The target is nucleoside 2-deoxyribosyltransferase from the Terrabacteria group.

Target sequence: MNKVYLAGPFFDDKQRERVSQVVSALKENKTIDGDNIYLPQDNQSEQYEQFSKPWQRAVYLADTRQVHRADVVVAILDYKDDEGNEPDSGTMFEVGMAVEARIPVILVQFEAGRVINLMLSESLTAFFDVNKNGLKNLSEYNFDILEEKLTENKIL

Starting antibody Fv, numbered sequentially along each chain: VH: EVQLVQSGAEVKKPGASVKVSCKASGYTFTGYSIHWVRQAPGQGLEWIGGINPGTGYTKYRQKFQGRVTMTADTSTSTVYMELSSLRSEDTAVYYCARLRLFFGPGGYYEFLDVWGQGTLVTVSS VL: DVQVTQSPSSLSASVGDRVTITCRSSQSLRLLMNANALSWYLHKPGKAPQLLIYEASSRASGVPDRFSGSGSGTDFTLTISSLQPEDFATYYCMQTRSTPYTFGQGTKVEIK

Here is the predicted structure of the unmutated complex.
Amino acid sequence: MNKVYLAGPFFDDKQRERVSQVVSALKENKTIDGDNIYLPQDNQSEQYEQFSKPWQRAVYLADTRQVHRADVVVAILDYKDDEGNEPDSGTMFEVGMAVEARIPVILVQFEAGRVINLMLSESLTAFFDVNKNGLKNLSEYNFDILEEKLTENKIL
Amino acid sequence: EVQLVQSGAEVKKPGASVKVSCKASGYTFTGYSIHWVRQAPGQGLEWIGGINPGTGYTKYRQKFQGRVTMTADTSTSTVYMELSSLRSEDTAVYYCARLRLFFGPGGYYEFLDVWGQGTLVTVSS
Amino acid sequence: DVQVTQSPSSLSASVGDRVTITCRSSQSLRLLMNANALSWYLHKPGKAPQLLIYEASSRASGVPDRFSGSGSGTDFTLTISSLQPEDFATYYCMQTRSTPYTFGQGTKVEIK
Repeated sequence: MNKVYLAGPFFDDKQRERVSQVVSALKENKTIDGDNIYLPQDNQSEQYEQFSKPWQRAVYLADTRQVHRADVVVAILDYKDDEGNEPDSGTMFEVGMAVEARIPVILVQFEAGRVINLMLSESLTAFFDVNKNGLKNLSEYNFDILEEKLTENKIL
Repeated sequence: EVQLVQSGAEVKKPGASVKVSCKASGYTFTGYSIHWVRQAPGQGLEWIGGINPGTGYTKYRQKFQGRVTMTADTSTSTVYMELSSLRSEDTAVYYCARLRLFFGPGGYYEFLDVWGQGTLVTVSS
Repeated sequence: DVQVTQSPSSLSASVGDRVTITCRSSQSLRLLMNANALSWYLHKPGKAPQLLIYEASSRASGVPDRFSGSGSGTDFTLTISSLQPEDFATYYCMQTRSTPYTFGQGTKVEIK
């Protein structure tokens, strides 16, 4: 069964809703170990005070180790609903790390018609647009063979 | 406020079918699975199955496979559970409940955070 | 299938007493980083079940401090530190480690 590192922001309710929907789809997928989906946490060390230097180091080391141990990284492109709607930089760092390590990257997008950066679009194994049945398609995707699914979005 | 409101009590004869509705409000309907749990008189709680309105995915407890069908209508934010070939032992209060994911240290946790008021289904000859 | 078994099946106690209910699983409910896929519910006749505890030890919003959960792996405990009249109910543990999700058989708490 495939181990997933789920990259994406979860700092507000809307972000957590997107994560929940992706987690649900992955748990429904027969090729995913639903008990082994890693979600980065901003408070992963009770040994250290949150946001202290030791805490920051512990969180960074835990998350980056889990990226390297994953069979696949699933990343949520969406971040904030502001005018720029730029991806979360931590999420993109984790995607870049996965690409360098030759770990397949699956991208999920909630906002329709978004222009995708060429470095991101050329590094993906598969792209799922929630507005085009992306969650259903993700729940049925065969992670054992990782069929390439290109984005239809405009590239820059 | 998150709410699940179920349809009213039903009386059925053995061999009939019943369809119970569960209308959701106060949250993104397609973002959470809805699960069904029943309690027969004098018995504990029994999980029946669930549906993810966002994907259409359903999972049923083995003993109900072939007799239960769950559907979702996103236009009305309503989930339905249909149980066929009713027997007297299907007499129970049927609850719908939202499956919530909570994100914390070590990953995520699943639990039934909001419950409908329950629907009594009585199967008698 | 994962089985969960509660003990005792019923108990009687006075207001102010400490009450302890146990839940044992046939398989480990442990997730990554020592998290546990176990929750506790309160159920009163004529009312919907109510979430009390999730992840074995975390209180749900609005649940009084007298309710606490503990345990890991296969052995879990719900404790009511000072029983109140409104705590008369049946309590259930539920595992969500794997489908089918299963409940304990319930523990009926009666106030003397």

All structures and outcomes described here are computed, not measured by experiment.

## Variant 1: heavy G31M

Heavy G31M is far less likely to bind, by the model, than the starting design. The CDR-H1 glycine only grazes target S20 and Q21, and with methionine the antibody cannot be placed reliably. A long side chain may not fit so near this target helix.

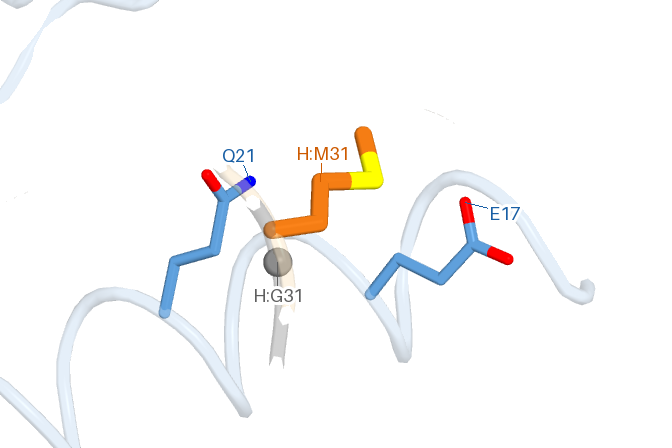
Heavy G31M beside target E17 and Q21, with the old side chain in gray, the new one in orange and target residues in blue. Dashes in these pictures mark polar contacts in a single prediction; the text follows the consensus of the predictions, so the two can differ.

## Variant 2: heavy F103I/G104R

Heavy F103I/G104R scores far below the starting design. In CDR-H3, F103 rests against target R16, V19, S20 and L39, while heavy G104 brushes target Q41. The variant has no dependable pose, so altered hydrophobic packing and the added positive charge cannot be separated as causes.

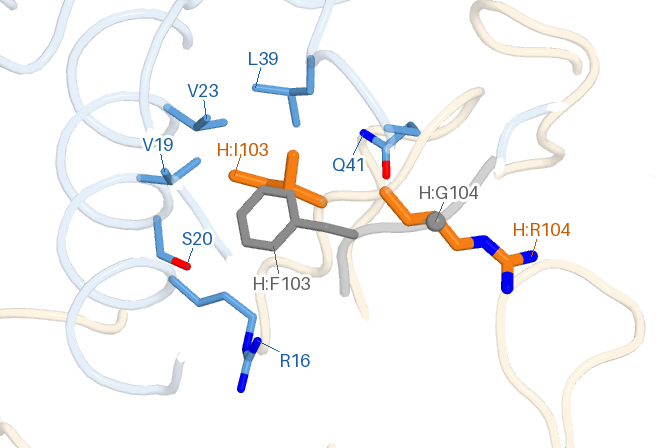
Heavy F103I/G104R laid onto the earlier pose, with target R16, V19, S20, L39 and Q41.

## Variant 3: heavy G31T/G56E

With heavy G31T/G56E, predicted binding is improved, and both replacements enter the current lead. Heavy T31 packs against target E17 and Q21, where glycine made only marginal contact with the helix. In CDR-H2, E56 turns a position with no steady contact into a salt bridge with target K136. Compact packing and charge pairing could each help, but their contributions are not isolated.

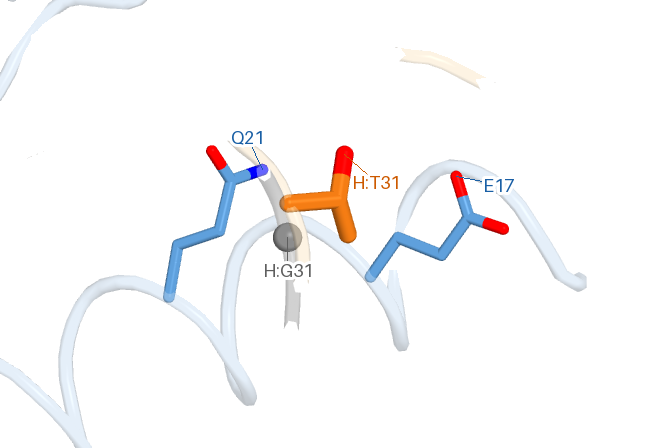
Heavy G31T with target E17 and Q21.

## Variant 4: heavy F103Y

Heavy F103Y is a much poorer predicted binder than the current lead. The phenylalanine lies against target V19, S20, V23 and L39, and adding a hydroxyl leaves the pose uncertain. This largely nonpolar patch probably lacks the room or the hydrogen-bond partner that the hydroxyl needs.

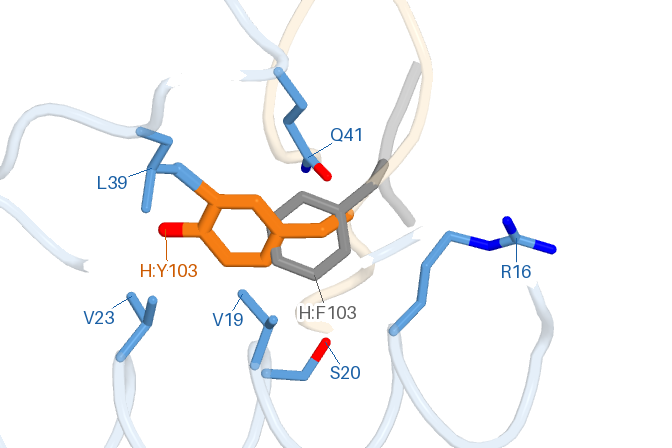
Heavy F103Y among target V19, S20, V23 and L39.

## Variant 5: heavy G54A/Y57V, light L32N

Heavy G54A/Y57V with light L32N leaves predicted binding essentially unchanged and is not carried forward. Heavy A54 firms up a faint contact with target L135, and heavy V57 meets target E28 as the tyrosine did. Light N32, in CDR-L1, just reaches target D35, and heavy L101 gains contact with target V23. These additions bring no evident net benefit.

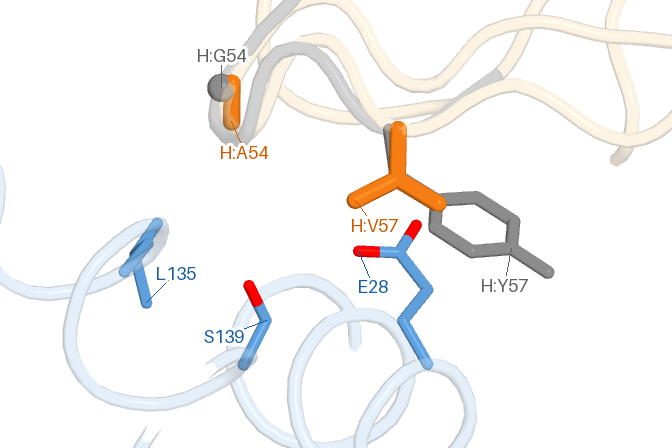
Heavy G54A/Y57V with target E28, L135 and S139.

## Variant 6: heavy T31Y/F103N

Heavy T31Y/F103N sharply reduces predicted binding. In the current lead, heavy T31 contacts target E17 and Q21, and heavy F103 covers the patch around target V19; the variant gives no trustworthy complex. Tyrosine may crowd the helix, as suggested for methionine, while asparagine is probably too small and polar for the patch. Either could be responsible.

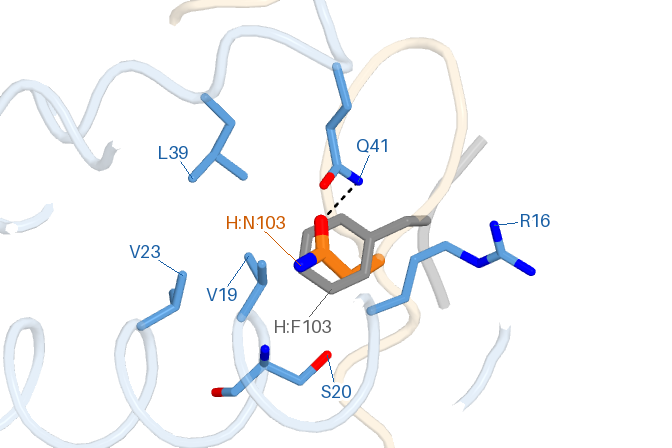
Heavy F103N with target V19, S20, V23 and L39.

## Variant 7: heavy Y32M/G54V/L101Y

Heavy Y32M/G54V/L101Y scores far below the current lead. Before replacement, heavy L101 sits against target S20, heavy Y32 skims target E17 and S20, and heavy G54 skims target L135 and K136. Extra bulk at heavy 54 or 101 may obstruct the fit, but without a reliable pose the cause remains open.

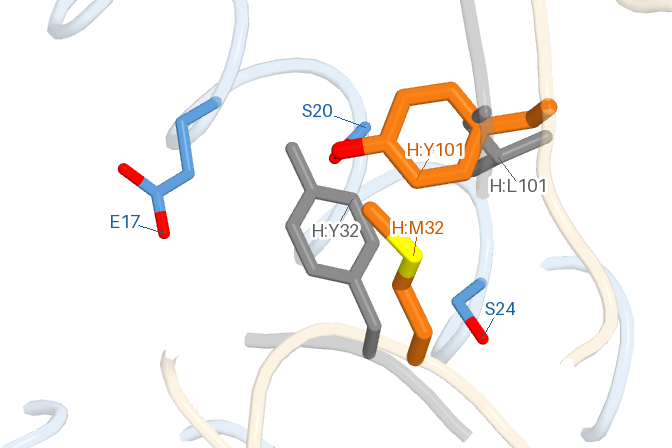
Heavy Y32M/L101Y near target E17, S20 and S24.

## Variant 8: heavy N52Y/Y108F

For heavy N52Y/Y108F, the model finds binding much less likely. Heavy N52 in CDR-H2 hydrogen-bonds to target E28, and heavy Y108 in CDR-H3 lies across target V23, K27 and L39. The variant's placement is unresolved. Enlarging a compact hydrogen-bond donor may be disruptive, although loss of the heavy Y108 hydroxyl could also matter.

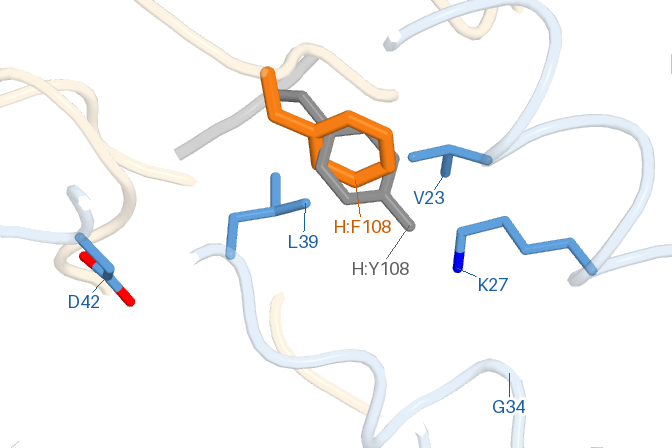
Heavy Y108F with target V23, K27, G34 and L39.

## Variant 9: heavy G104K/Y108E

Heavy G104K/Y108E is a far poorer predicted binder. Heavy G104 has only slight contact with target D42, whereas heavy Y108 covers target V23, K27 and L39. Glutamate would plausibly be a poor substitute for a ring on this surface, but the complex is too uncertain to show that, and the lysine may contribute.

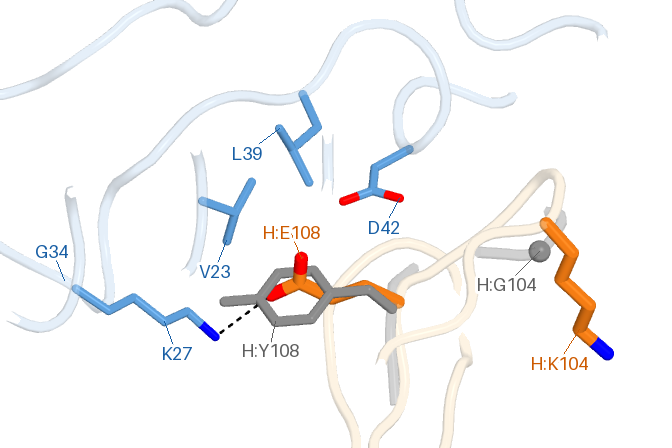
Heavy G104K/Y108E with target V23, K27, L39 and D42.

## Variant 10: heavy F103L

Heavy F103L scores above the current lead and is carried forward with heavy G31T/G56E. Leucine keeps the contact with target V19 and exchanges S20, V23 and L39 for F10 and R16, while heavy L101 picks up target V23. A smaller, still hydrophobic side chain seems to let CDR-H3 settle more favorably. The earlier isoleucine came with heavy G104R, so it offers no clean comparison.

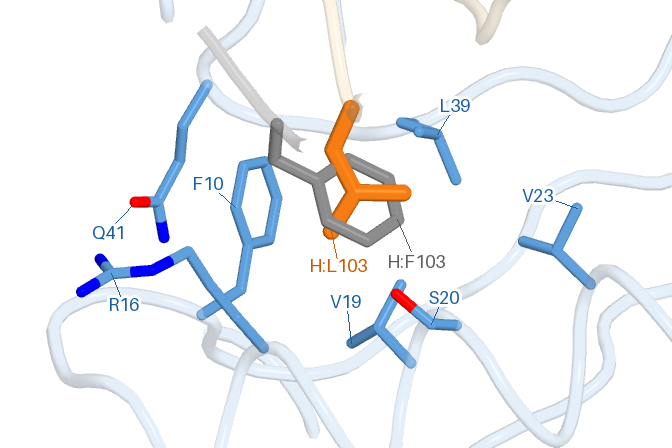
Heavy F103L with target F10, R16, V19, V23 and L39.

## Variant 11: heavy T28S/G106Y

Predicted binding is reduced by heavy T28S/G106Y. In CDR-H1, serine loses the threonine's faint contact with target E17. In CDR-H3, tyrosine only grazes target D42, as glycine did, along with E46. The large ring appears to add little useful packing, though either replacement could account for the decline.

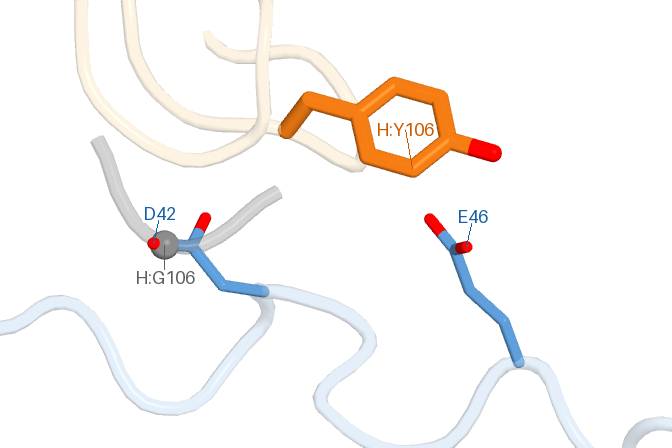
Heavy G106Y near target D42 and E46, with the old binder laid onto the new pose.

## Variant 12: heavy G106Y

Heavy G106Y alone is a poorer predicted binder than the current lead. The tyrosine now hydrogen-bonds to target E46, in place of the glycine's slight contact with target D42, so the contacts do not explain the loss. The loop may depend on the small size or backbone freedom of glycine here.

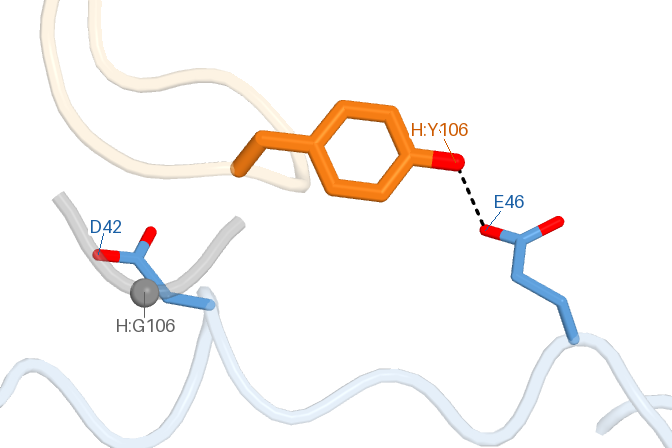
Heavy G106Y and target D42 and E46, with the old binder superimposed on the new pose.

## Variant 13: heavy Y57H/E110K, light R97H

Heavy Y57H/E110K with light R97H is far less likely to bind, by the model. In the current lead, heavy Y57 rests on target E28, and salt bridges join heavy E110 to target K27 and light R97, in CDR-L3, to target D35. No dependable pose emerges for the variant. Lysine would face a like charge, and a shorter, mostly neutral histidine would replace arginine, so lost charge pairing is a plausible cause.

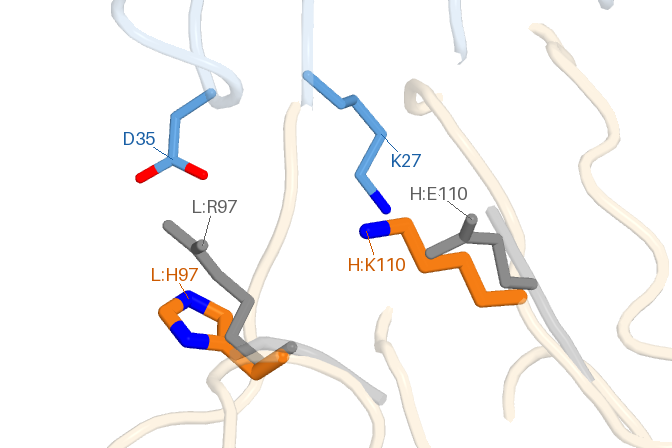
Heavy E110K and light R97H laid onto the earlier pose, with target K27 and D35.

## Variant 14: heavy Y108D

Heavy Y108D greatly reduces predicted binding. Tyrosine packs against target V23 and K27 and hydrogen-bonds to the backbone of target G34. Aspartate retains only K27, forming a salt bridge as the one from heavy E110 disappears. Nearby, heavy L101 loses target S20, and heavy L103 trades target R16 for S20 and V23. The replacement apparently swaps one salt bridge for another while sacrificing aromatic packing and a hydrogen bond.

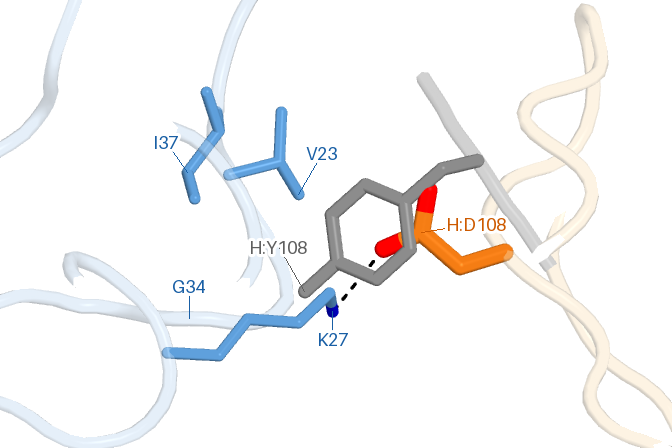
Heavy Y108D with target V23, K27, G34 and I37.

## Variant 15: heavy Y32S/G104Y, light Y101W

Heavy Y32S/G104Y with light Y101W is a better predicted binder and becomes the current lead. Heavy S32 gives up a marginal contact with target S20, and light 101 has no steady contact before or after. Heavy Y104 brushes target F10 and L39, where glycine brushed D42. The clearer gains are next door: heavy P105 meets target Q41, and heavy G106 forms a backbone-to-backbone hydrogen bond with target L39. This suggests an indirect effect on the seating of CDR-H3, attributable to no single replacement.

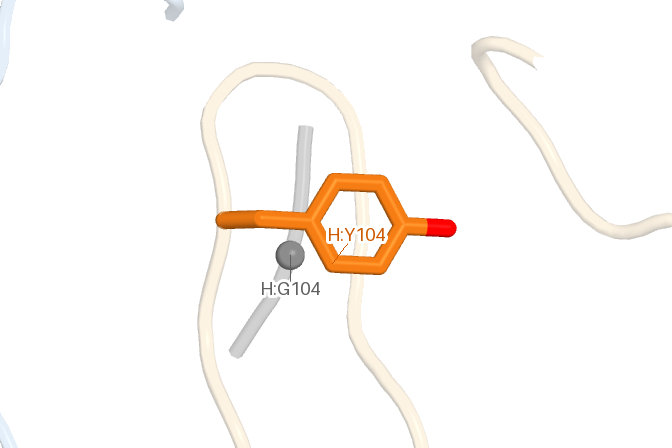
Heavy G104Y, with no target residue close enough to be drawn.

## Final design and target preferences

Variant 15 is the best design overall and scores far above the start. It carries heavy G31T/Y32S/G56E/F103L/G104Y and light Y101W.

Final sequence: VH: EVQLVQSGAEVKKPGASVKVSCKASGYTFTTSSIHWVRQAPGQGLEWIGGINPGTEYTKYRQKFQGRVTMTADTSTSTVYMELSSLRSEDTAVYYCARLRLFLYPGGYYEFLDVWGQGTLVTVSS VL: DVQVTQSPSSLSASVGDRVTITCRSSQSLRLLMNANALSWYLHKPGKAPQLLIYEASSRASGVPDRFSGSGSGTDFTLTISSLQPEDFATYYCMQTRSTPWTFGQGTKVEIK

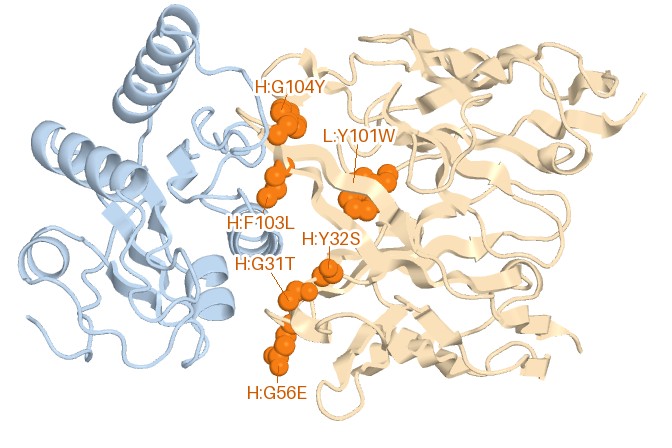
The final complex, with the target in pale blue, the binder in pale orange and side chains that differ from the start as orange spheres.

The predictions favor an interface built around heavy CDR-H3. Leucines at heavy 101 and 103 cover target F10, R16, V19, S20, V23 and L39, while heavy Y108 supplies a ring against target V23, K27 and I37 and a hydrogen bond to the G34 backbone. Heavy P105 and G106 bring the loop against target Q41 and L39.

Around this core, the favored designs place a compact threonine at heavy 31 against target E17 and Q21, and small hydrogen-bonding residues, heavy N52 and T55, against target E28. They also match charges: heavy E110 with target K27, heavy E56 with target K136, and light R97 with target D35.

Single replacements argue against methionine at heavy 31, tyrosine at heavy 103 or 106, and aspartate at heavy 108. Less certainly, combined replacements argue against positive charge at heavy 104, bulk at heavy 52 or 101, and disruption of the salt bridges. A new polar contact is not enough by itself: the predictions favor keeping the hydrophobic packing and the fit of the loop.